# Side-chain swaps in a nanobody against Vibrio TusB/DsrH

The starting design is a 117-residue nanobody that sits against the sulfur relay protein TusB/DsrH from Vibrio, using all three CDR loops and some framework. Every structure and binding effect described here is computed rather than measured.

Target sequence: MLHIIKSVAALDDAMALYSEQDDVLLIEDAVYAANPQHKAFSKVKAPSVFALQSDIEARGMSNRISPSIEVIGYAGFVELTAKQAKSLTWD

Starting nanobody: EVQLVESGGGLVQPGRSLTLSCAASGFTVSDYRMGWYRQAPGKQRELVAAIADEDIYYADSVKGRFTISRDNAKNSIYLQMNSLRPEDTALYYCAARYPYLSIKKYWGQGTQVTVSS

Predicted starting complex, target first:
Amino acid sequence: MLHIIKSVAALDDAMALYSEQDDVLLIEDAVYAANPQHKAFSKVKAPSVFALQSDIEARGMSNRISPSIEVIGYAGFVELTAKQAKSLTWD
Amino acid sequence: EVQLVESGGGLVQPGRSLTLSCAASGFTVSDYRMGWYRQAPGKQRELVAAIADEDIYYADSVKGRFTISRDNAKNSIYLQMNSLRPEDTALYYCAARYPYLSIKKYWGQGTQVTVSS
């Protein structure tokens, strides 16, 4: 399952349903959790966590992303949706 | 052809050190997100350390004991493992991903680290 998370507030609910075969994609304001100095960074402890490059850039965060979070563009987003049979969006 | 070849694993006593190496071919390591992963028997593979550009990440369980480094001239990354513990026993993998374009990771075959009396 692909979890598409749009806000920091939605992290707790999304991660409660996370299983080890799932992928996580942070978009919109959820990308703030990819910063290791953000209090929510501890909530994205999963084997496969991605963040959308365009949302990071729009928020001026390009220099503040942990290497544990895999930054992708729209091509990578398409690959995630093709890899996972089902997706859930969390807002 | 992209290849990653890990070396430097072995059997060591607790408290000792090892250095793992990952030699890369078919790409330039400085252009990629590079990482060390490990998998203990019966456990999920976990990210131990990662390096991208000038930024470094360590898992909490290894922070202060392990050091990742990159040598662009040798097209290699390293994992210096100090103060080894039995719970560090695992098969260690090098992985590479080209950022932004694809989610695909390239993996080495792994090198075994065993920490035991």
């Amino acid at each position: 399952m692909l979890h598409i998370i749009k806000s920091v507030a939605a992290l707790d609910d999304a991660m409660a349903l996370y299983s080890e075969q799932d992928d996580v994609l942070l978009i919109e304001d959820a990308v703030y959790a990819a910063n290791p100095q953000h209090k929510a960074f501890s909530k994205v402890k999963a084997p496969s966590v991605f963040a959308l490059q365009s949302d990071i850039e729009a928020r001026g965060m390009s220099n503040r992303i942990s290497p544990s979070i895999e930054v992708i563009g729209y091509a990578g987003f398409v690959e995630l949706t093709a890899k996972q049979a089902k997706s859930l969006t969390w807002d | 052809e992209v290849q990653l070849v890990e070396s430097g694993g072995g059997l060591v006593q607790p408290g000792r050190s090892l250095t793992l190496s990952c030699a890369a071919s078919g790409f330039t390591v400085s252009d990629y997100r590079m990482g060390w992963y490990r998998q203990a028997p019966g456990k999920q593979r976990e990210l131990v350390a990662a390096i991208a550009d000038e930024d470094i990440y360590y898992a909490d369980s290894v922070k202060g004991r392990f050091t990742i480094s990159r040598d662009n001239a040798k097209n290699s990354i390293y994992l210096q493992m100090n103060s080894l513990r039995p719970e560090d026993t695992a098969l260690y993998y090098c992985a590479a991903r080209y950022p932004y374009l694809s989610i695909k990771k390239y993996w080495g075959q792994g090198t075994q680290v065993t920490v035991s009396s």

Residues are numbered sequentially along each chain, without an antibody scheme. The binder's CDR2 gathers around target Pro67, while binder Arg33, Arg97 and Lys105 form salt bridges with target Glu70. In CDR3, Tyr100 pairs with the target's backbone and Ile103 rests on a largely hydrophobic patch. Each mutant is compared with the baseline, the best design so far.

## I103L

The I103L mutant ranks worse than the starting design. Leucine retains packing against target Phe50, Glu79 and Leu80 but loses Gly76, and binder Ser102 loses its hydrogen bond to target Glu79. These side chains are isomers, so shape probably matters here.

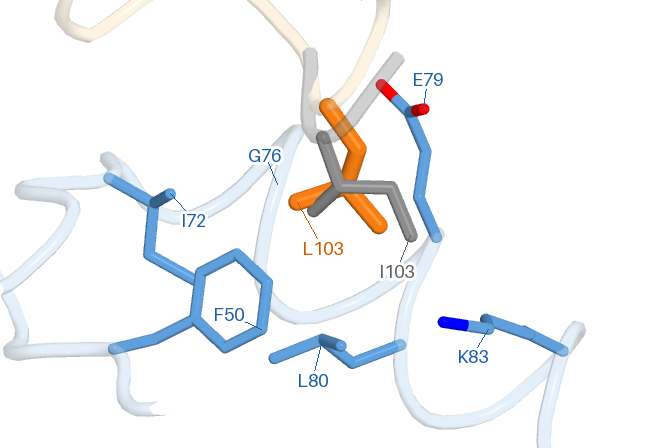
I103L near target Phe50, Gly76, Glu79 and Leu80, with the old side chain gray, the new one orange and target residues blue. These views use one predicted model apiece and draw its polar contacts as dashes; only those that persist from model to model count as bonds in the text.

## A52R and Y98E

With A52R and Y98E, the modelled interface improves. Arg52 keeps alanine's contact with target Pro67 and adds hydrogen bonds to the backbone of Ile65 and Ser66. Binder position 98 makes no lasting contact before or after. Arginine's reach is a plausible explanation, although the swaps are not separated. Both enter the baseline.

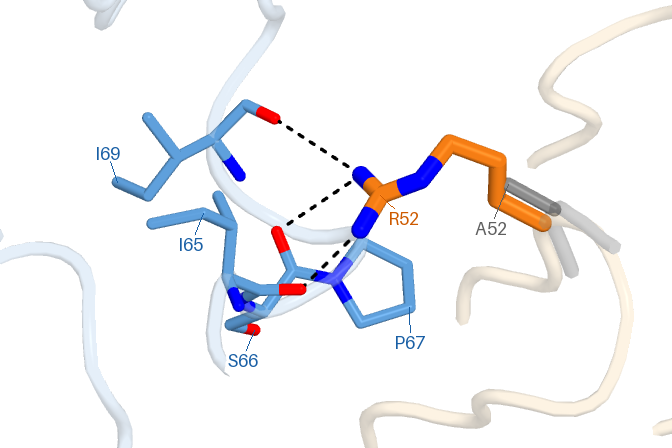
A52R beside target Ile65, Ser66, Pro67 and Ile69.

## D55G and Y57W

Combining D55G with Y57W leaves the ranking about the same. Glycine gives up most of aspartate's contact with target Pro67, while tryptophan covers target Phe41, Pro67 and Ser68 as tyrosine does. The baseline stands.

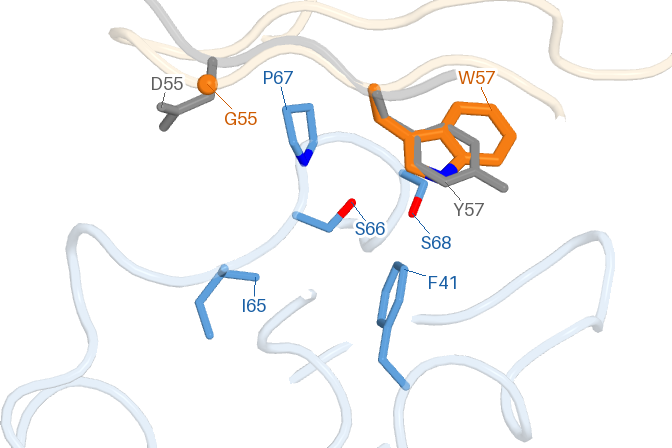
D55G and Y57W near target Phe41, Pro67 and Ser68.

## A50M

A50M is expected to hurt binding greatly. Binder Ala50 lies against target Pro67, and with methionine there the nanobody cannot be placed reliably. The longer side chain may simply have no room.

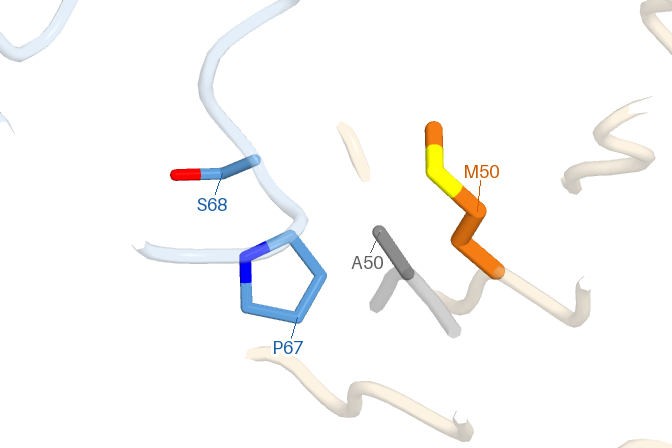
A50M beside target Pro67 and Ser68.

## Y57G and Y100F

The mutant carrying Y57G and Y100F is a poorer predicted binder. Phe100 preserves tyrosine's contacts, whereas Gly57 loses target Phe41 and only grazes Pro67 and Ser68. The missing ring at binder position 57 is the likelier cause.

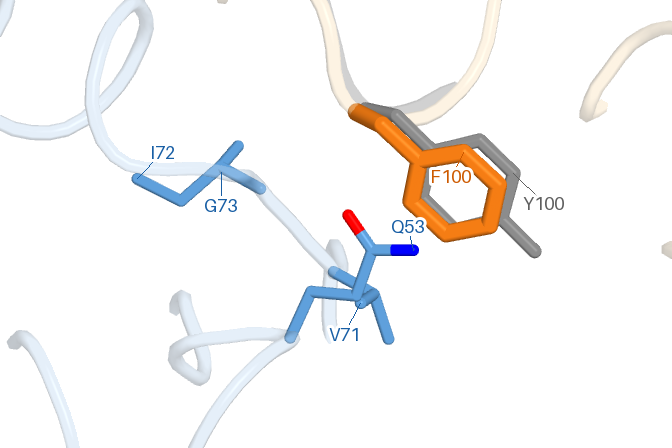
Y100F with target Gln53, Val71 and Gly73.

## A50Y

A50Y ranks far worse. Alanine's fit against target Pro67 gives way to an uncertain binding arrangement. Both a flexible chain and an aromatic ring fare badly here, suggesting a limit on size.

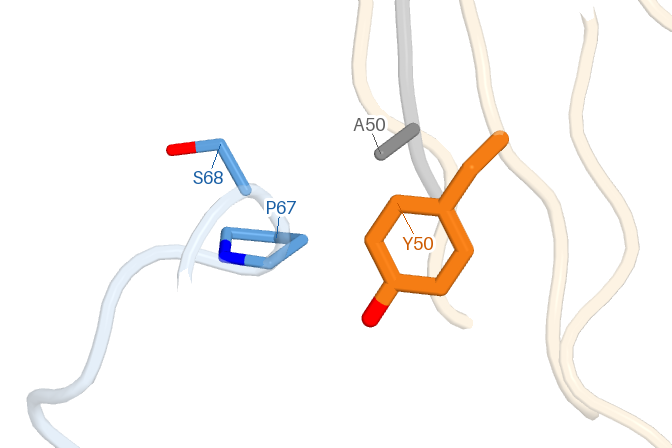
A50Y next to target Pro67 and Ser68.

## R52V and Y57I

With R52V and Y57I, the modelled interface deteriorates sharply. The swaps remove the arginine that bonds to the target backbone and the ring that covers target Phe41, Pro67 and Ser68. No dependable complex emerges, and the cost cannot be divided between them.

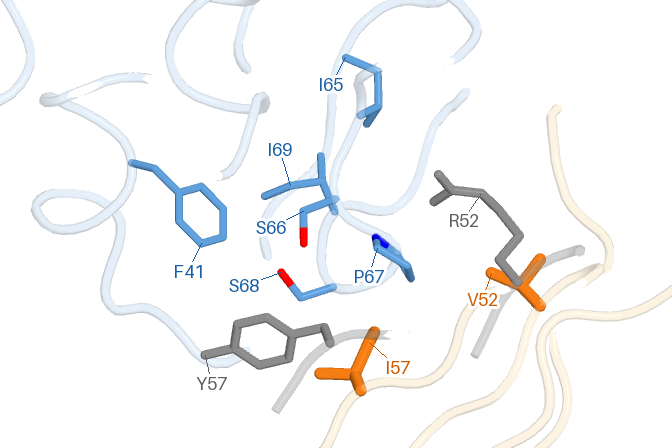
R52V and Y57I near target Phe41 and Ile65 through Ile69.

## R33L and Y57R

The R33L and Y57R mutant is predicted to bind far worse, and its placement is unresolved. Leucine cannot reproduce binder Arg33's salt bridge to target Glu70 or its hydrogen bond to the Pro67 backbone. Binder Arg57 also puts a charge where a ring had packed, so either swap could be responsible.

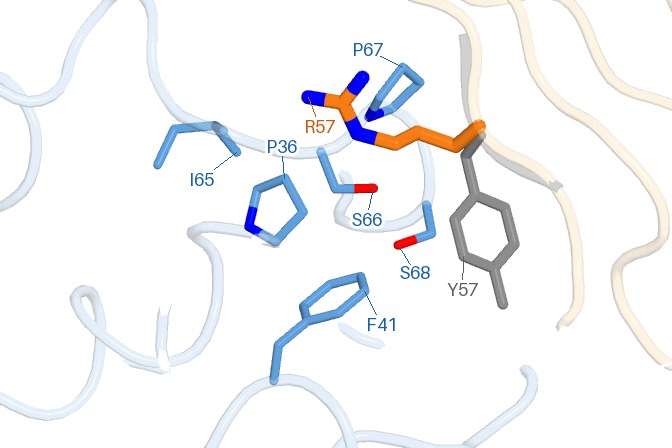
Y57R laid onto the earlier design's pose, near target Phe41, Pro67 and Ser68.

## I103T

I103T makes a far poorer predicted binder. Threonine still meets target Phe50, Gly76 and Leu80, adds Ile72, and trades packing against Glu79 for another hydrogen bond. The contacts alone do not explain so large a loss; a smaller, polar side chain may cover this hydrophobic patch poorly.

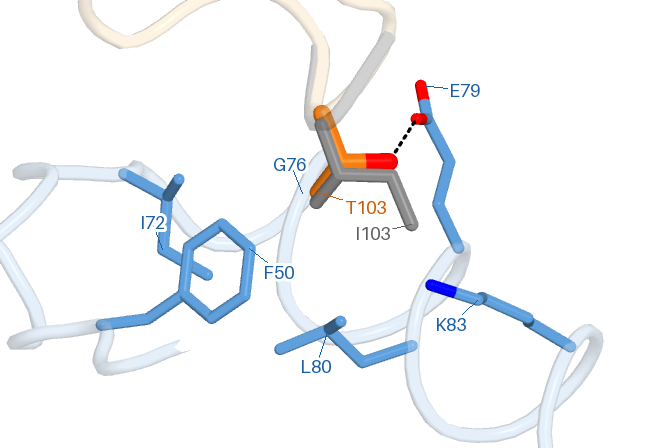
I103T among target Phe50, Ile72, Gly76, Glu79 and Leu80.

## Y100W and I103L

Together, Y100W and I103L rank far worse. Tryptophan stays against target Gln53 and Val71, but the backbone hydrogen bonds to Val71 and Gly73 disappear. Leucine keeps isoleucine's contacts, though binder Ser102 again loses its bond to target Glu79. Since I103L alone costs less, the broken backbone pairing probably adds to the damage.

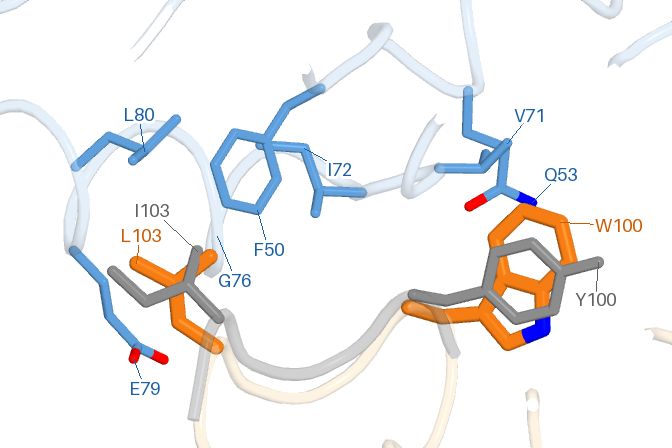
Y100W and I103L with target Phe50, Gln53, Val71 and Glu79.

## Y100F

Y100F alone leaves predicted binding essentially unchanged, and is not adopted. Packing against target Gln53 and Val71 persists, as do the backbone bonds to Val71 and Gly73. The hydroxyl appears dispensable, which points to Y57G as the costly swap in the earlier pair.

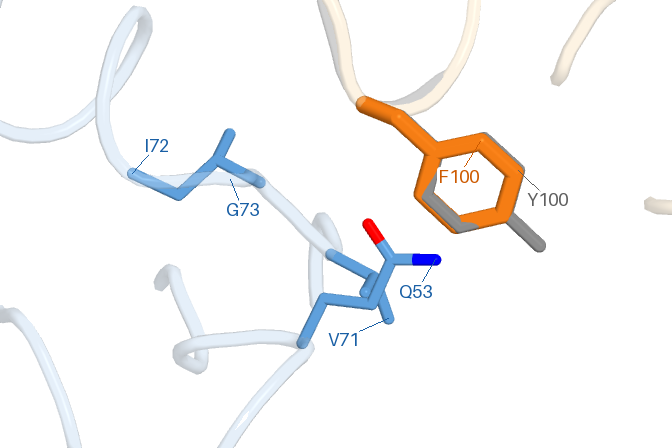
Y100F beside target Gln53, Val71, Ile72 and Gly73.

## K104Y

K104Y is expected to help binding. Lysine hardly reaches target Glu79, whereas tyrosine packs against it. A broad ring apparently offers more here than a positive charge that forms no steady salt bridge. Tyr104 joins the baseline.

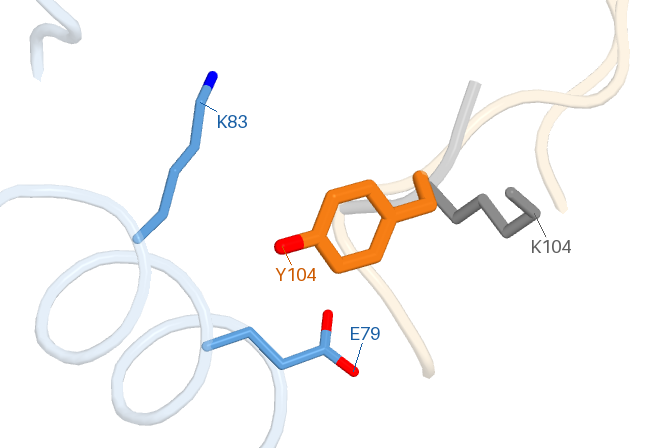
K104Y beside target Glu79 and Lys83.

## D55G

D55G ranks about level with the new baseline, which stays in place. Most of the residue's contact with target Pro67 disappears, suggesting that the aspartate contributes little overall.

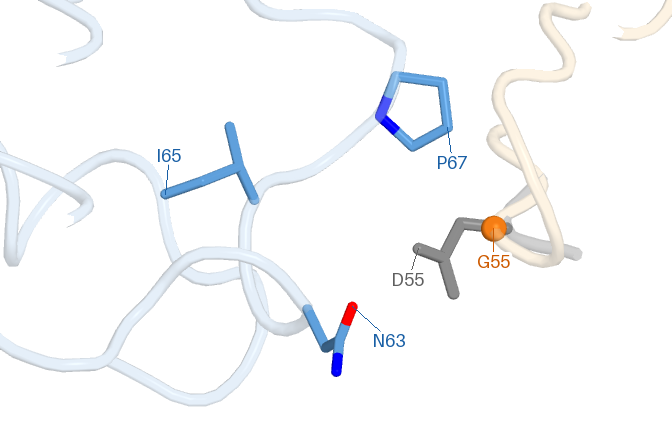
D55G near target Asn63, Ile65 and Pro67.

## R52V

The R52V mutant is predicted to bind far worse. In this baseline, Arg52 hydrogen-bonds to the backbone of target Ile65, Ser66 and Ile69. Valine retains only the Pro67 packing, and binder Gln44 also loses its hydrogen bond to target Glu20. This single swap supports a major role for arginine's long reach and multiple hydrogen-bond donors.

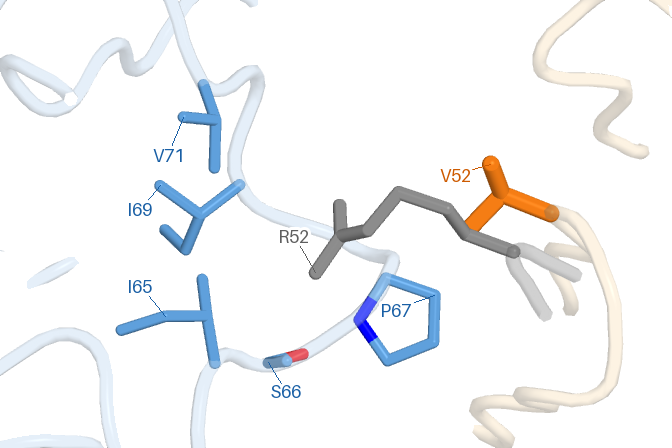
R52V with target Ile65, Ser66, Pro67 and Ile69.

## Y57W

Y57W makes little difference to the ranking, so tyrosine stays. Either ring lies against target Phe41, Pro67 and Ser68, and the larger one brings no evident advantage.

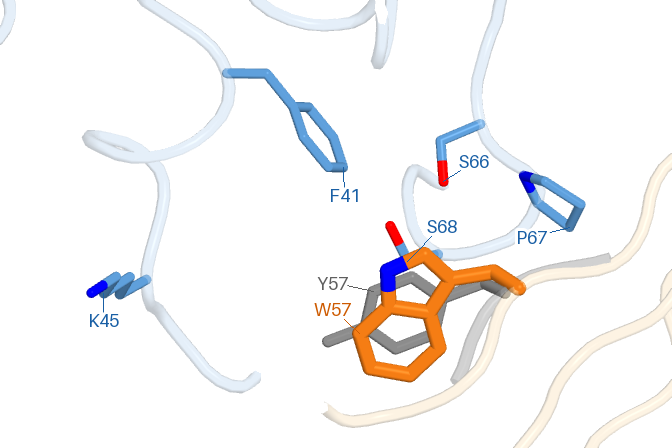
Y57W against target Phe41, Pro67 and Ser68.

## D55R and L101D

Pairing D55R with L101D is expected to hurt severely, and yields no trustworthy placement. The first swap reverses a charge beside target Pro67. The second puts an acid where leucine skims target Ala75, Gly76 and Glu79. Crowding by arginine and repulsion from Glu79 are both possible causes.

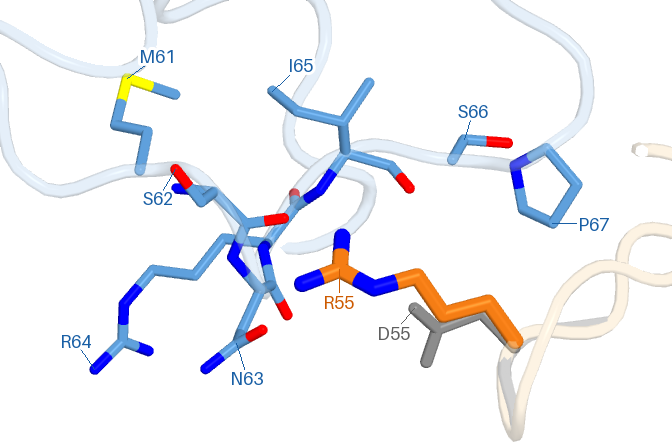
D55R laid onto the earlier design's pose, near target Met61 through Pro67.

## R52K and D55K

With R52K and D55K, the modelled interface deteriorates greatly. The nanobody shifts, and neither lysine holds a stable contact, so both positions lose target Pro67 and arginine's backbone bonds vanish. Positive charge alone seems insufficient at binder position 52, although D55K may share the blame.

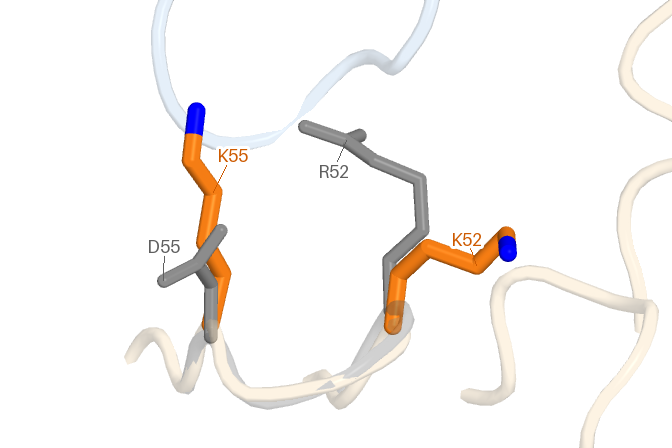
R52K and D55K with the old binder laid onto the new pose, where no target residue is close enough to be drawn.

## D55G and R97S

The D55G and R97S mutant is a better predicted binder. Serine hydrogen-bonds to target Glu70, replacing arginine's packing and salt bridge there and its bond to the Val71 backbone. Binder Arg33 also loses its salt bridge to Glu70, and binder Gly55 only brushes target Pro67.

Because D55G alone is neutral, the gain probably depends on R97S. The contacts do not readily explain it, though serine may ease crowding among the positive side chains around target Glu70. Both swaps are kept.

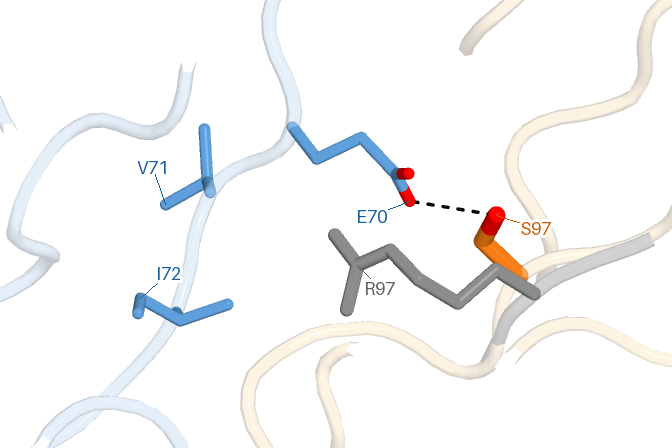
R97S beside target Glu70, Val71 and Ile72.

## The final design: A52R, D55G, R97S, Y98E and K104Y

This last mutant is the best overall. It ranks far better than the start, and its interface is predicted with confidence.

Final nanobody: EVQLVESGGGLVQPGRSLTLSCAASGFTVSDYRMGWYRQAPGKQRELVAAIRDEGIYYADSVKGRFTISRDNAKNSIYLQMNSLRPEDTALYYCAASEPYLSIYKYWGQGTQVTVSS

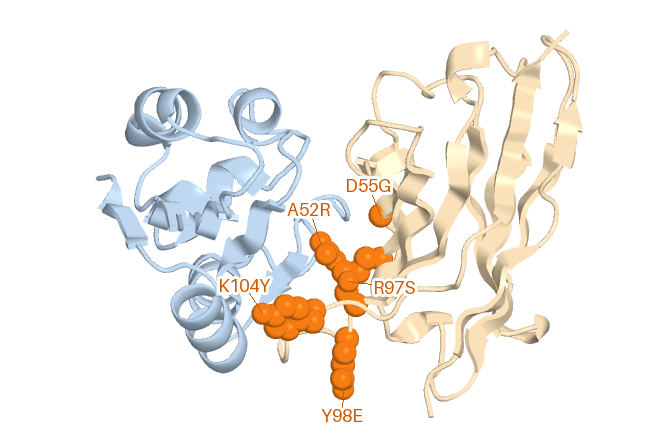
The whole final complex, with the target pale blue, the binder pale orange and side chains that differ from the start as orange spheres.

## What this target wants from a binder

Around the target's Pro67 loop, the predictions favor a binder with a small alanine at 50, an arginine at 52 to bond with the backbone, and tyrosine or tryptophan at 57. Position 55 accepts aspartate or glycine.

Along the target strand bearing Glu70 and Val71, they favor serine over arginine at binder position 97, at least alongside Gly55, and tyrosine or phenylalanine at 100 to preserve backbone pairing. Against the target helix bearing Glu79, they favor binder Ile103 and Tyr104.

Other binder contacts persist without being tested singly: Arg33 with target Pro67 and Glu70, Gln44 with target Glu20, Asp60 with target Lys45, Ser102 with target Glu79, and Lys105 with target Glu70.

The predictions disfavor bulk at binder position 50, valine at 52, loss of the ring at 57, and leucine or threonine at 103. Tryptophan at 100, lysine at 52, positive charge at 55, leucine at 33 and aspartate at 101 are also suspect, although each appears only alongside another swap.